# Mutating an antibody against a bacterial FCP1 homology domain-containing protein

Target, an FCP1 homology domain-containing protein from bacteria: MKNREWHKEKIVSIDFDGVLSQYNGWEGEDITGKPIIGAKDFILRLIESGYKPVVFTTRNPELISSWLNEFGFPDIEVTNTKYPSLVYIDDRCVKFDGDFSKLDSDLKDYDVYWRKKDNRIFDSLKDSKK

Starting antibody Fv, numbered sequentially along each chain: VH: EVQLQQSGPELVQPGASVKISCKTSGYGLAKQDKHWVKQSHGKSLEWIGGINFKTDKTSYKQSFKDKATLTVDKSSSTAYMELNSLTSEDSAVYYCATNAFQYWGQGTLVTVSA VL: DILLTQSPAILSVSPGERVSFSCRASQSVSFKLHWFQQRINGSPRLLIEYADNLVSGIPSRFSGSGSGTDFTLTINSVESEDIADYYCQQLYKKPYTFGSGTKLEIK

Predicted complex (target, then binder):
């Protein structure tokens, strides 16, 4: 950790729930799904290509490391800390390209469909008056 | 690619011991837990036990607790299984496998001759 | 220990036919059931992990289904290279256990 040369590590930060493990909404810290088809192969391809996959999760890192071991994933770092990364892979994100008007639109339309428990998370963002 | 290379066939006398090696090579999987499986000729597969590569913690099927001893050498990414007090009933092919049983060694034939 | 019962012991089919293998557990194993192929003189080859996840590199003619106690492996169009023994394995509870196998024969 100390004296890490982040720029040399080629970190790809990857969320756990909904990316590596099947996710049906939060069911408690100890309740996790089975691997998503292709997740192990994707992690292996990243390693073979010279990248360092790191699991970035809100869950207990020791629990997730045990899950990764149980389901046959490579031994990879798990963290609650956002590392400097080349890219962040998450099933719940919006890409920002510098345009806040587009971002408002993207958020308004986000989670309308089946992937989210509530179908939709945002109606519209409220601005300060004026 | 991931490969598990086991030591070669063993022909031994009753009462002897053998130690089978299983070396794992390949990206990212050398430090996975290792499991050992017995297959007697013409029979199904039987899990012997497993060992956590990092902690050395072992688990065994009850019938193998006094028969098999699992160890690892972390520096060489090699797992070992020692079988003691061999009898003709121990004659079988023995496999090692990674956790989740996705990758298997080629098998080691152990023959215990009278 | 969790007993896995495979039936039938032998399946004999013609090339191109659809075939299904049955595996029944003595108690629920949730989704933690694997299917293996073992050709003569070969090591076990993982086909399906966790009931229905097709393993990378396995032909798409193989599929798995089921949960709890009843599981099925299916080959939708059998090929001559599929001549082998097929085993199920539960990973729900140690000791991990395997079924007795089903031999696939091609007429």
């Amino acid at each position: 950790m100390k004296n890490r040369e982040w720029h040399k590590e080629k970190i790809v930060s990857i969320d756990f729930d909904g990316v590596l493990s099947q996710y049906n909404g939060w069911e408690g810290e100890d309740i996790t799904g089975k691997p998503i088809i292709g997740a192990k192969d994707f992690i292996l391809r990243l390693i073979e290509s010279g990248y360092k996959p790191v699991v970035f999760t809100t869950r207990n890192p020791e629990l997730i490391s045990s899950w990764l071991n149980e389901f046959g994933f490579p031994d990879i770092e798990v963290t609650n800390t956002k590392y400097p990364s080349l890219v962040y892979i998450d099933d719940r994100c919006v890409k920002f390209d510098g345009d806040f008007s587009k971002l408002d639109s993207d958020l308004k339309d986000y989670d309308v469909y089946w992937r989210k428990k509530d179908n939709r998370i945002f109606d519209s963002l409220k601005d300060s008056k004026k | 690619e991931v490969q598990l290379q086991q030591s070669g066939p063993e022909l031994v006398q009753p009462g002897a011991s053998v130690k089978i090696s299983c070396k794992t090579s390949g990206y990212g999987l050398a430090k996975q837990d290792k499991h050992w499986v017995k297959q007697s000729h013409g029979k199904s597969l039987e899990w012997i036990g497993g060992i956590n590569f990092k902690t050395d913690k072992t688990s065994y099927k009850q019938s193998f607790k006094d028969k098999a001893t699992l160890t690892v050498d972390k520096s060489s990414s090699t797992a070992y299984m020692e079988l003691n007090s061999l009898t003709s009933e121990d004659s079988a092919v023995y496999y090692c496998a990674t956790n989740a049983f996705q990758y298997w060694g080629q098998g080691t034939l152990v023959t215990v001759s009278a | 220990d969790i007993l896995l019962t495979q039936s039938p012991a032998i399946l004999s089919v013609s090339p191109g036919e659809r075939v299904s293998f049955s595996c029944r557990a003595s108690q629920s194993v949730s989704f933690k059931l694997h299917w293996f192929q073992q050709r003569i003189n070969g090591s076990p080859r993982l086909l399906i992990e966790y009931a229905d996840n097709l393993v990378s590199g396995i032909p798409s003619r193989f599929s798995g289904s089921g949960s709890g106690t009843d599981f099925t492996l299916t080959i939708n169009s059998v090929e001559s290279e599929d001549i082998a023994d097929y085993y199920c394995q539960q990973l729900y509870k140690k000791p991990y256990t395997f079924g007795s196998g089903t031999k696939l024969e091609i007429k």

Every structure here is predicted, and the effect of each mutation is inferred from computation rather than measured.

## The light-chain and heavy-chain loops

Q: With the starting antibody as the template, what does light-chain D52F do?

A: The design ranks far worse. Light-chain D52, in CDR-L2, forms a salt bridge with target K34, whereas phenylalanine hardly reaches that lysine. Neighbouring hydrogen bonds to target K34 and P35 also disappear, suggesting that the charge pair helps position the loop. The template stays.

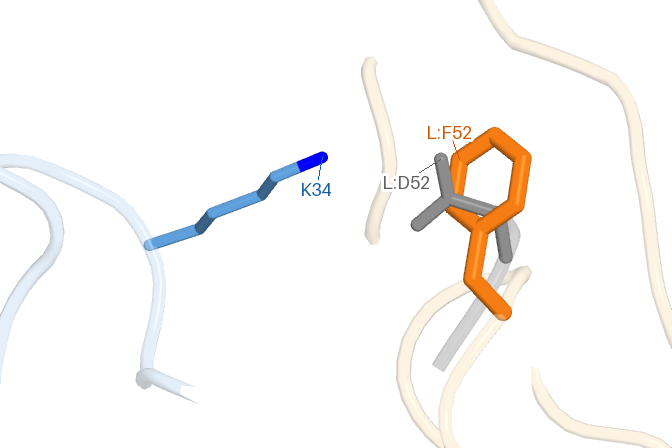
Light-chain D52F beside target K34, with the old side chain in gray, the new one in orange and the target in blue. Only one of the repeated predictions is pictured each time, with dashes for its possible hydrogen bonds; a bond that most other predictions lack is treated as absent in the text.

Q: How does heavy-chain K31R+Q32M+F53Y compare with the template?

A: It is predicted to bind more tightly and becomes the template. Heavy-chain K31 and F53 have no stable contacts, but R31 forms a salt bridge and backbone hydrogen bonds with target D75, and Y53 rests against the same residue. Heavy-chain Q32 hydrogen-bonds to the backbone of target G72 and F73, while methionine lies against the hydrophobic target residues L44, F73 and P74. The mutations arrive together, so none can be credited alone.

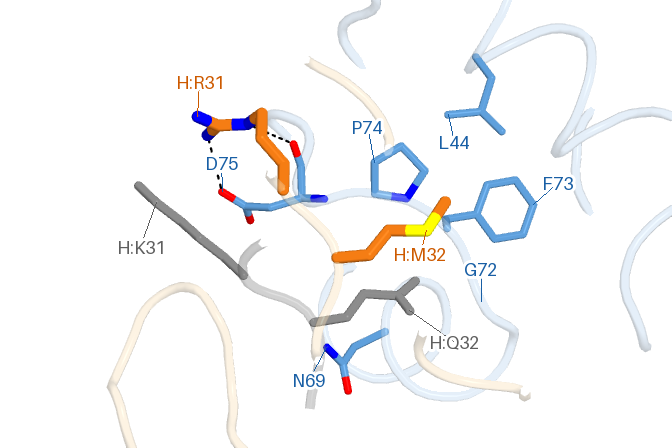
Heavy-chain Q32M and K31R with target L44, N69, G72, F73, P74 and D75.

Q: What follows from heavy-chain N99L, in CDR-H3?

A: Predicted affinity is much lower, so asparagine stays. Heavy-chain N99 hydrogen-bonds to the backbone of target N69 and F73 and sits against target G72. Leucine has no polar side-chain group and meets target K40 instead, in a shifted pose where heavy-chain R31 loses target D75. This exposed target backbone appears to suit an amide partner.

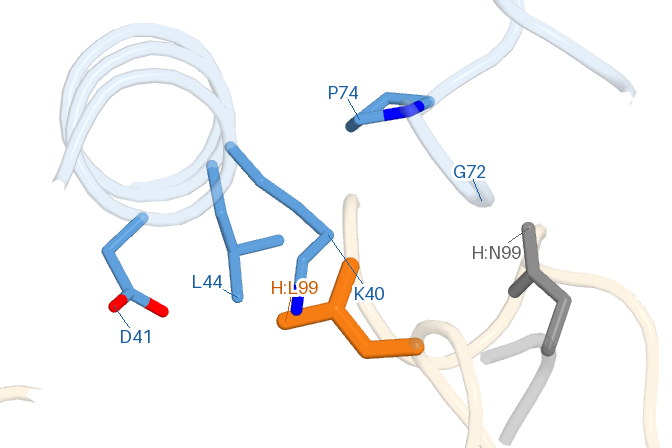
Heavy-chain N99L, with the old binder laid onto the new pose, near target K40, D41, L44, G72 and P74.

Q: How does heavy-chain N52L fare together with light-chain E49Q+D52S?

A: The design comes out far behind in the prediction and is dropped. In the template, heavy-chain N52 only grazes target N69, while light-chain E49 (a framework residue) and D52 form salt bridges with target K40 and K34, respectively. The mutant cannot be placed reliably on the target, so its contacts are unknown. Removing both negative charges is a plausible cause.

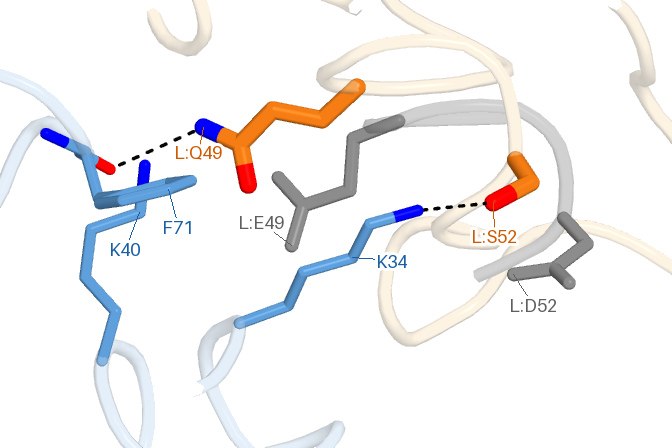
Light-chain E49Q+D52S with target K34, K40 and F71.

Q: What happens with heavy-chain G28R and light-chain F31Y+L54R?

A: This design is predicted to bind much more weakly, and the template stands. Heavy-chain G28R trades a backbone hydrogen bond to target E48 for a salt bridge with it and contact with target L44. Light-chain F31Y keeps its packing against target K34 and F71, and light-chain L54R gives up a marginal contact with target I37. Heavy-chain R31 loses its hydrogen bonds to target D75, so a disturbed CDR-H1 may outweigh the new charge pair.

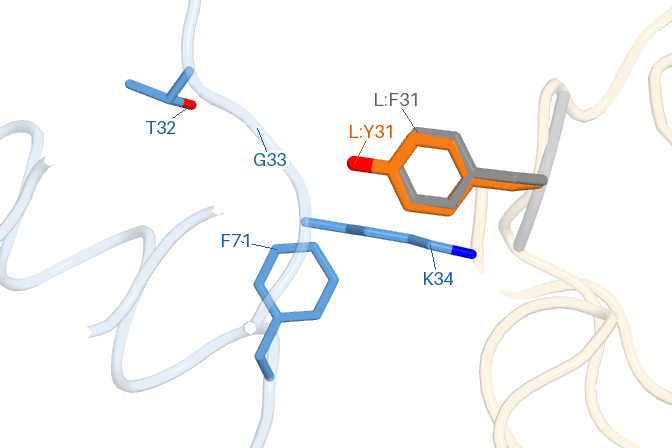
Light-chain F31Y with target T32, G33, K34 and F71.

Q: Where does heavy-chain L29P+K54R+A100D rank?

A: It ranks far worse and is not kept. Heavy-chain P29 sits more fully against target L44 than leucine does, and heavy-chain R54 preserves the salt bridge to target D75. Heavy-chain A100D leaves target F71 for target G72 and a salt bridge with target K40. Meanwhile, heavy-chain M32 loses target L44 and F73. Either a proline constraining CDR-H1 or a charge beside an aromatic ring could be responsible.

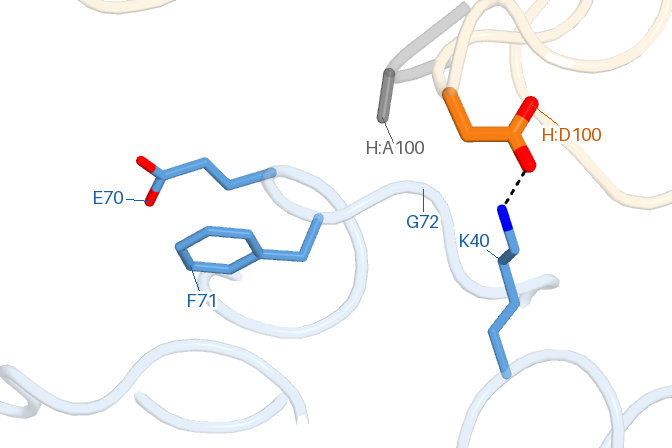
Heavy-chain A100D with target K40, E70, F71 and G72.

## Along CDR-H1

Q: What is the effect of heavy-chain Y27N?

A: Predicted affinity is about the same, and the template keeps tyrosine. The ring's contact with target I47 is lost, but the hydrogen bond from this position's backbone to target E48 survives. The ring therefore seems to add little in this template.

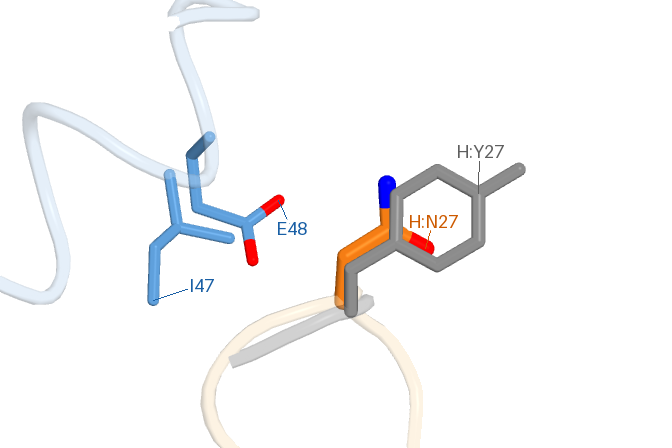
Heavy-chain Y27N beside target I47 and E48.

Q: How does the prediction respond to heavy-chain M32F?

A: The design is predicted to bind worse, so methionine remains. Both side chains touch target L44, F73 and P74, and those contacts do not explain the difference. Elsewhere, heavy-chain R31 loses a hydrogen bond to target D75, and light-chain N53 loses target P35 and I37. A rigid ring may fit less easily than flexible methionine and displace other parts of the antibody.

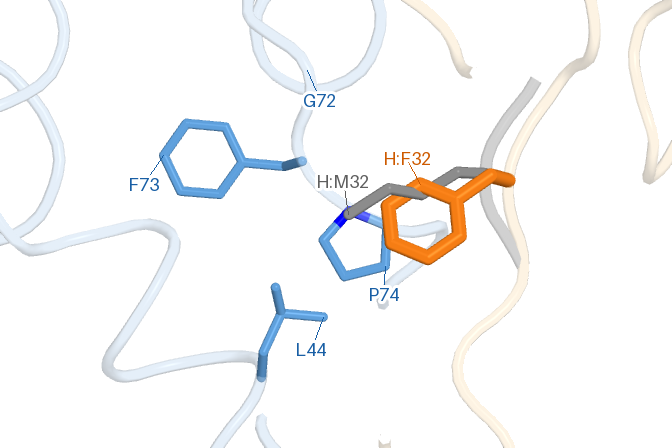
Heavy-chain M32F with target L44, G72, F73 and P74.

Q: What does heavy-chain R31S do to the ranking?

A: The ranking is essentially unchanged, and arginine is carried forward. Serine gives up the salt bridge but still touches target D75 and hydrogen-bonds to its backbone, which suggests that a positive charge is optional here. Heavy-chain N99 also loses target G72 and F73 without evident cost.

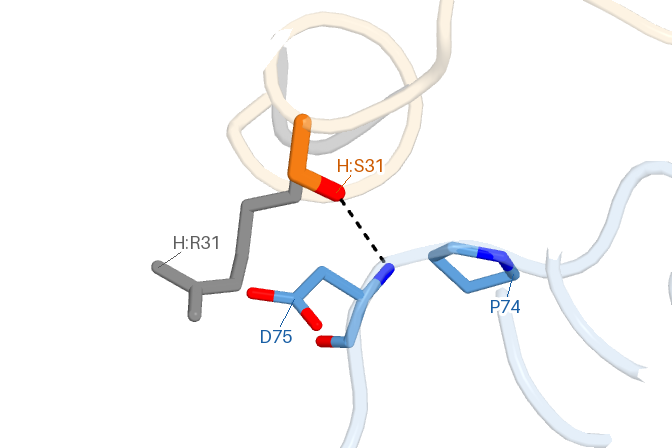
Heavy-chain R31S beside target P74 and D75.

## CDR-L2 and CDR-H2

Q: What comes of light-chain Y50F?

A: The design comes out ahead in the prediction and is the new template. Without the hydroxyl, the residue keeps its backbone hydrogen bond to target K34 and its contact with target F71, but no longer rests on target P35. No new contact explains the gain. Perhaps a purely nonpolar ring is easier to bury here.

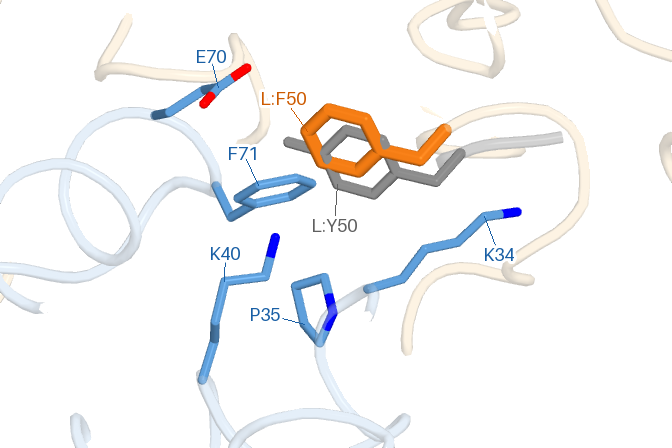
Light-chain Y50F with target K34, P35, K40, E70 and F71.

Q: How does the charge reversal heavy-chain K57E fare?

A: It is predicted to bind about as well as the template, which stays. Neither lysine nor glutamate at this CDR-H2 position makes a lasting contact with the target, which probably explains why the charge matters so little.

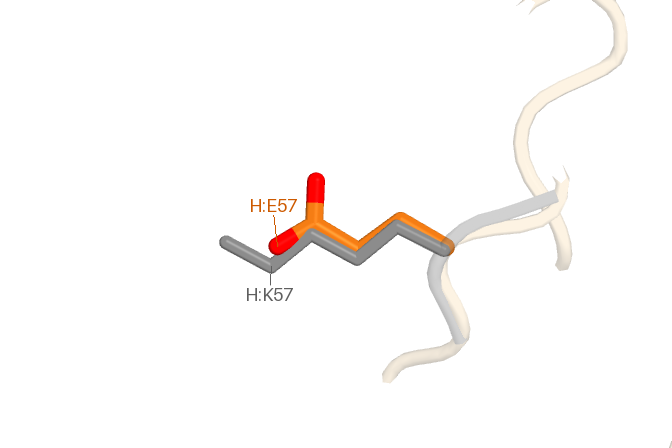
Heavy-chain K57E, with no target residue close enough to be drawn.

## CDR-H1, CDR-H3 and their neighbours

Q: What happens with heavy-chain R31Y?

A: Predicted affinity is lower, and arginine stays. Tyrosine leans on target F73 and P74 in place of bonding to target D75. Heavy-chain Y27 and G28 lose their backbone hydrogen bonds to target E48, and heavy-chain M32 loses target L44. Since serine is tolerated, the likely problem is a bulky ring that abandons the target's D75 backbone and shifts the loop.

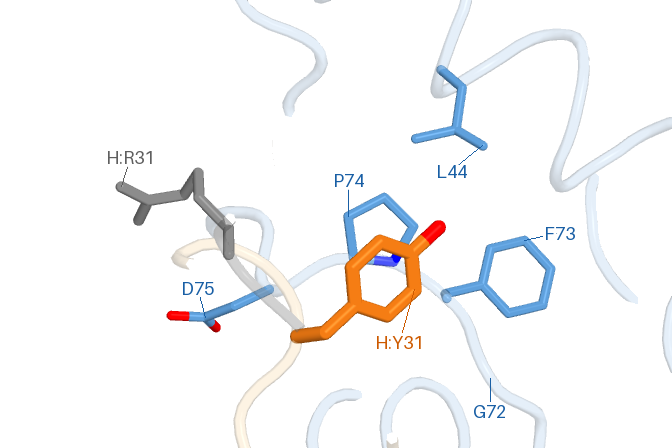
Heavy-chain R31Y with target L44, G72, F73, P74 and D75.

Q: How does heavy-chain Y103I, in CDR-H3, compare?

A: It ranks worse and is set aside. Tyrosine hydrogen-bonds to target D41 and lies against target L44, whereas isoleucine makes no consistent contact. The salt bridge from heavy-chain K54 to target D75 goes too. A shorter, branched side chain apparently cannot reach the target helix.

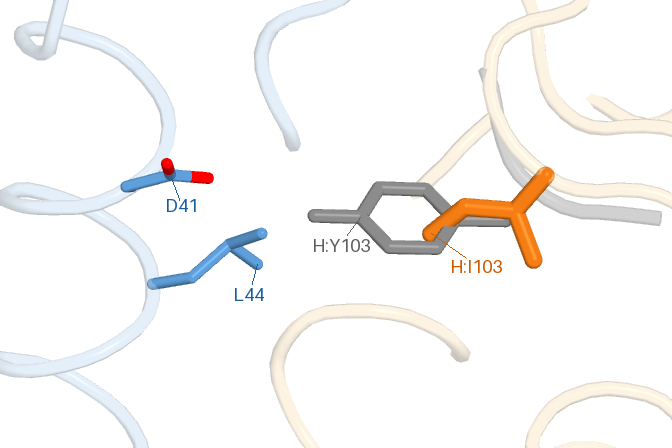
Heavy-chain Y103I near target D41 and L44.

Q: What results from heavy-chain L29I+N99D with light-chain N53K?

A: The design is predicted to bind far worse, leaving the template in place. Heavy-chain position 29 is peripheral with either side chain. Heavy-chain N99D loses the hydrogen bonds to the backbone of target N69 and F73, plausibly because aspartate lacks the amide's donor group. Light-chain N53K leaves target P35 and I37 and only brushes target Q22, while light-chain D52 loses its salt bridge to target K34. The cost could come from either chain or both.

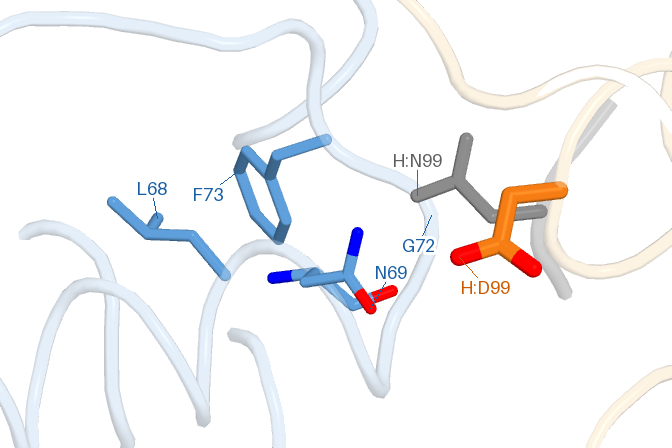
Heavy-chain N99D with target L68, N69, G72 and F73.

Q: Where does heavy-chain M32Q+N99G with light-chain F50Y land?

A: It comes out behind in the prediction and is not adopted. Heavy-chain Q32 again hydrogen-bonds to target G72 but lacks methionine's contacts with target L44 and P74. Heavy-chain G99 loses asparagine's hydrogen bonds and scarcely meets target G72. Light-chain Y50 regains target P35, yet this reverses a favorable mutation, so the drop cannot be assigned to the heavy-chain changes alone.

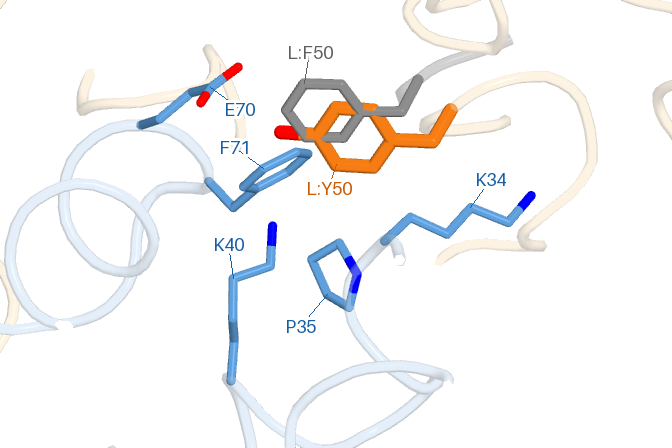
Light-chain F50Y with target K34, P35, K40, E70 and F71.

Q: What is the effect of heavy-chain G26Y, in CDR-H1?

A: Predicted affinity is higher, and this design becomes the template. Glycine hardly reaches target E48, while tyrosine packs against it, as heavy-chain Y27 now does too. Heavy-chain Q102 also gains a hydrogen bond to target K40. The ring probably helps by covering more of the end of the target helix, where glutamate offers a nonpolar stem as well as a charge.

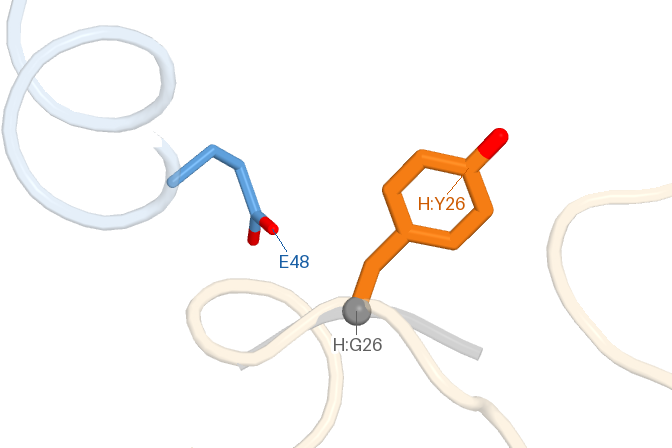
Heavy-chain G26Y beside target E48.

Q: How does heavy-chain R31K+N99T+Y103T fare?

A: It is predicted to bind more weakly, so the template holds. Heavy-chain K31 retains only the backbone-to-backbone hydrogen bond with target D75. Heavy-chain T99 touches target N69 and G72 without asparagine's hydrogen bonds, and heavy-chain T103 loses tyrosine's contact with target L44. The threonine losses echo the single mutations at those positions, although their shares cannot be separated here.

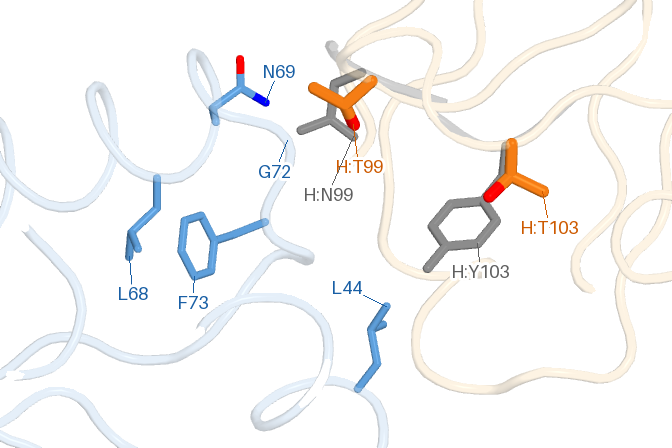
Heavy-chain N99T+Y103T with target L44, L68, N69, G72 and F73.

## The whole interface

The best design carries heavy-chain G26Y+K31R+Q32M+F53Y and light-chain Y50F, and it ranks far better than the starting antibody.

Its sequence: VH: EVQLQQSGPELVQPGASVKISCKTSYYGLARMDKHWVKQSHGKSLEWIGGINYKTDKTSYKQSFKDKATLTVDKSSSTAYMELNSLTSEDSAVYYCATNAFQYWGQGTLVTVSA VL: DILLTQSPAILSVSPGERVSFSCRASQSVSFKLHWFQQRINGSPRLLIEFADNLVSGIPSRFSGSGSGTDFTLTINSVESEDIADYYCQQLYKKPYTFGSGTKLEIK

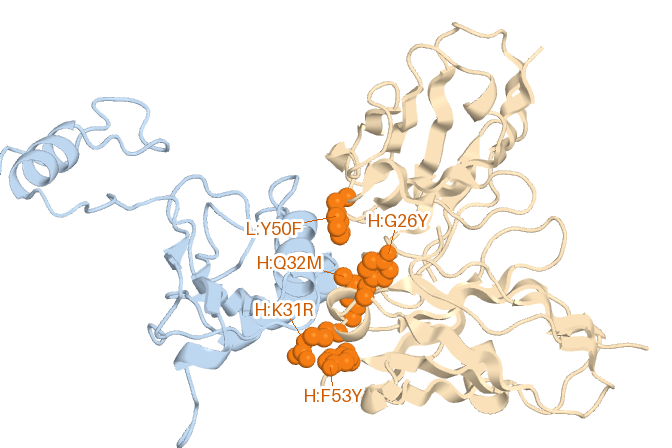
The final complex, with the target in pale blue, the binder in pale orange and the side chains that differ from the start as orange spheres.

On the light-chain side, the predictions favor charges that complement the target's. The clearest case is light-chain D52 opposite target K34. Light-chain E49 and K32 pair with target K40 and E70, though neither is tested alone. Beside target F71, phenylalanine is preferred to tyrosine at light-chain position 50.

In CDR-H3, they favor the amide of heavy-chain N99 against the target backbone around N69, and the long aromatic heavy-chain Y103 reaching target L44. In CDR-H1, they favor heavy-chain Y26 against target E48 and the flexible, hydrophobic heavy-chain M32 on target L44, F73 and P74. Heavy-chain position 31 does best with a side chain that hydrogen-bonds to the backbone of target D75, as arginine and serine both do. Heavy-chain positions 27 and 57 tolerate the mutations tried.

The predictions disfavor removing the acid opposite target K34, replacing heavy-chain N99, shortening heavy-chain Y103, or placing aromatic rings at heavy-chain positions 31 and 32. Designs that add a salt bridge while disrupting existing packing and backbone hydrogen bonds are also predicted to bind worse.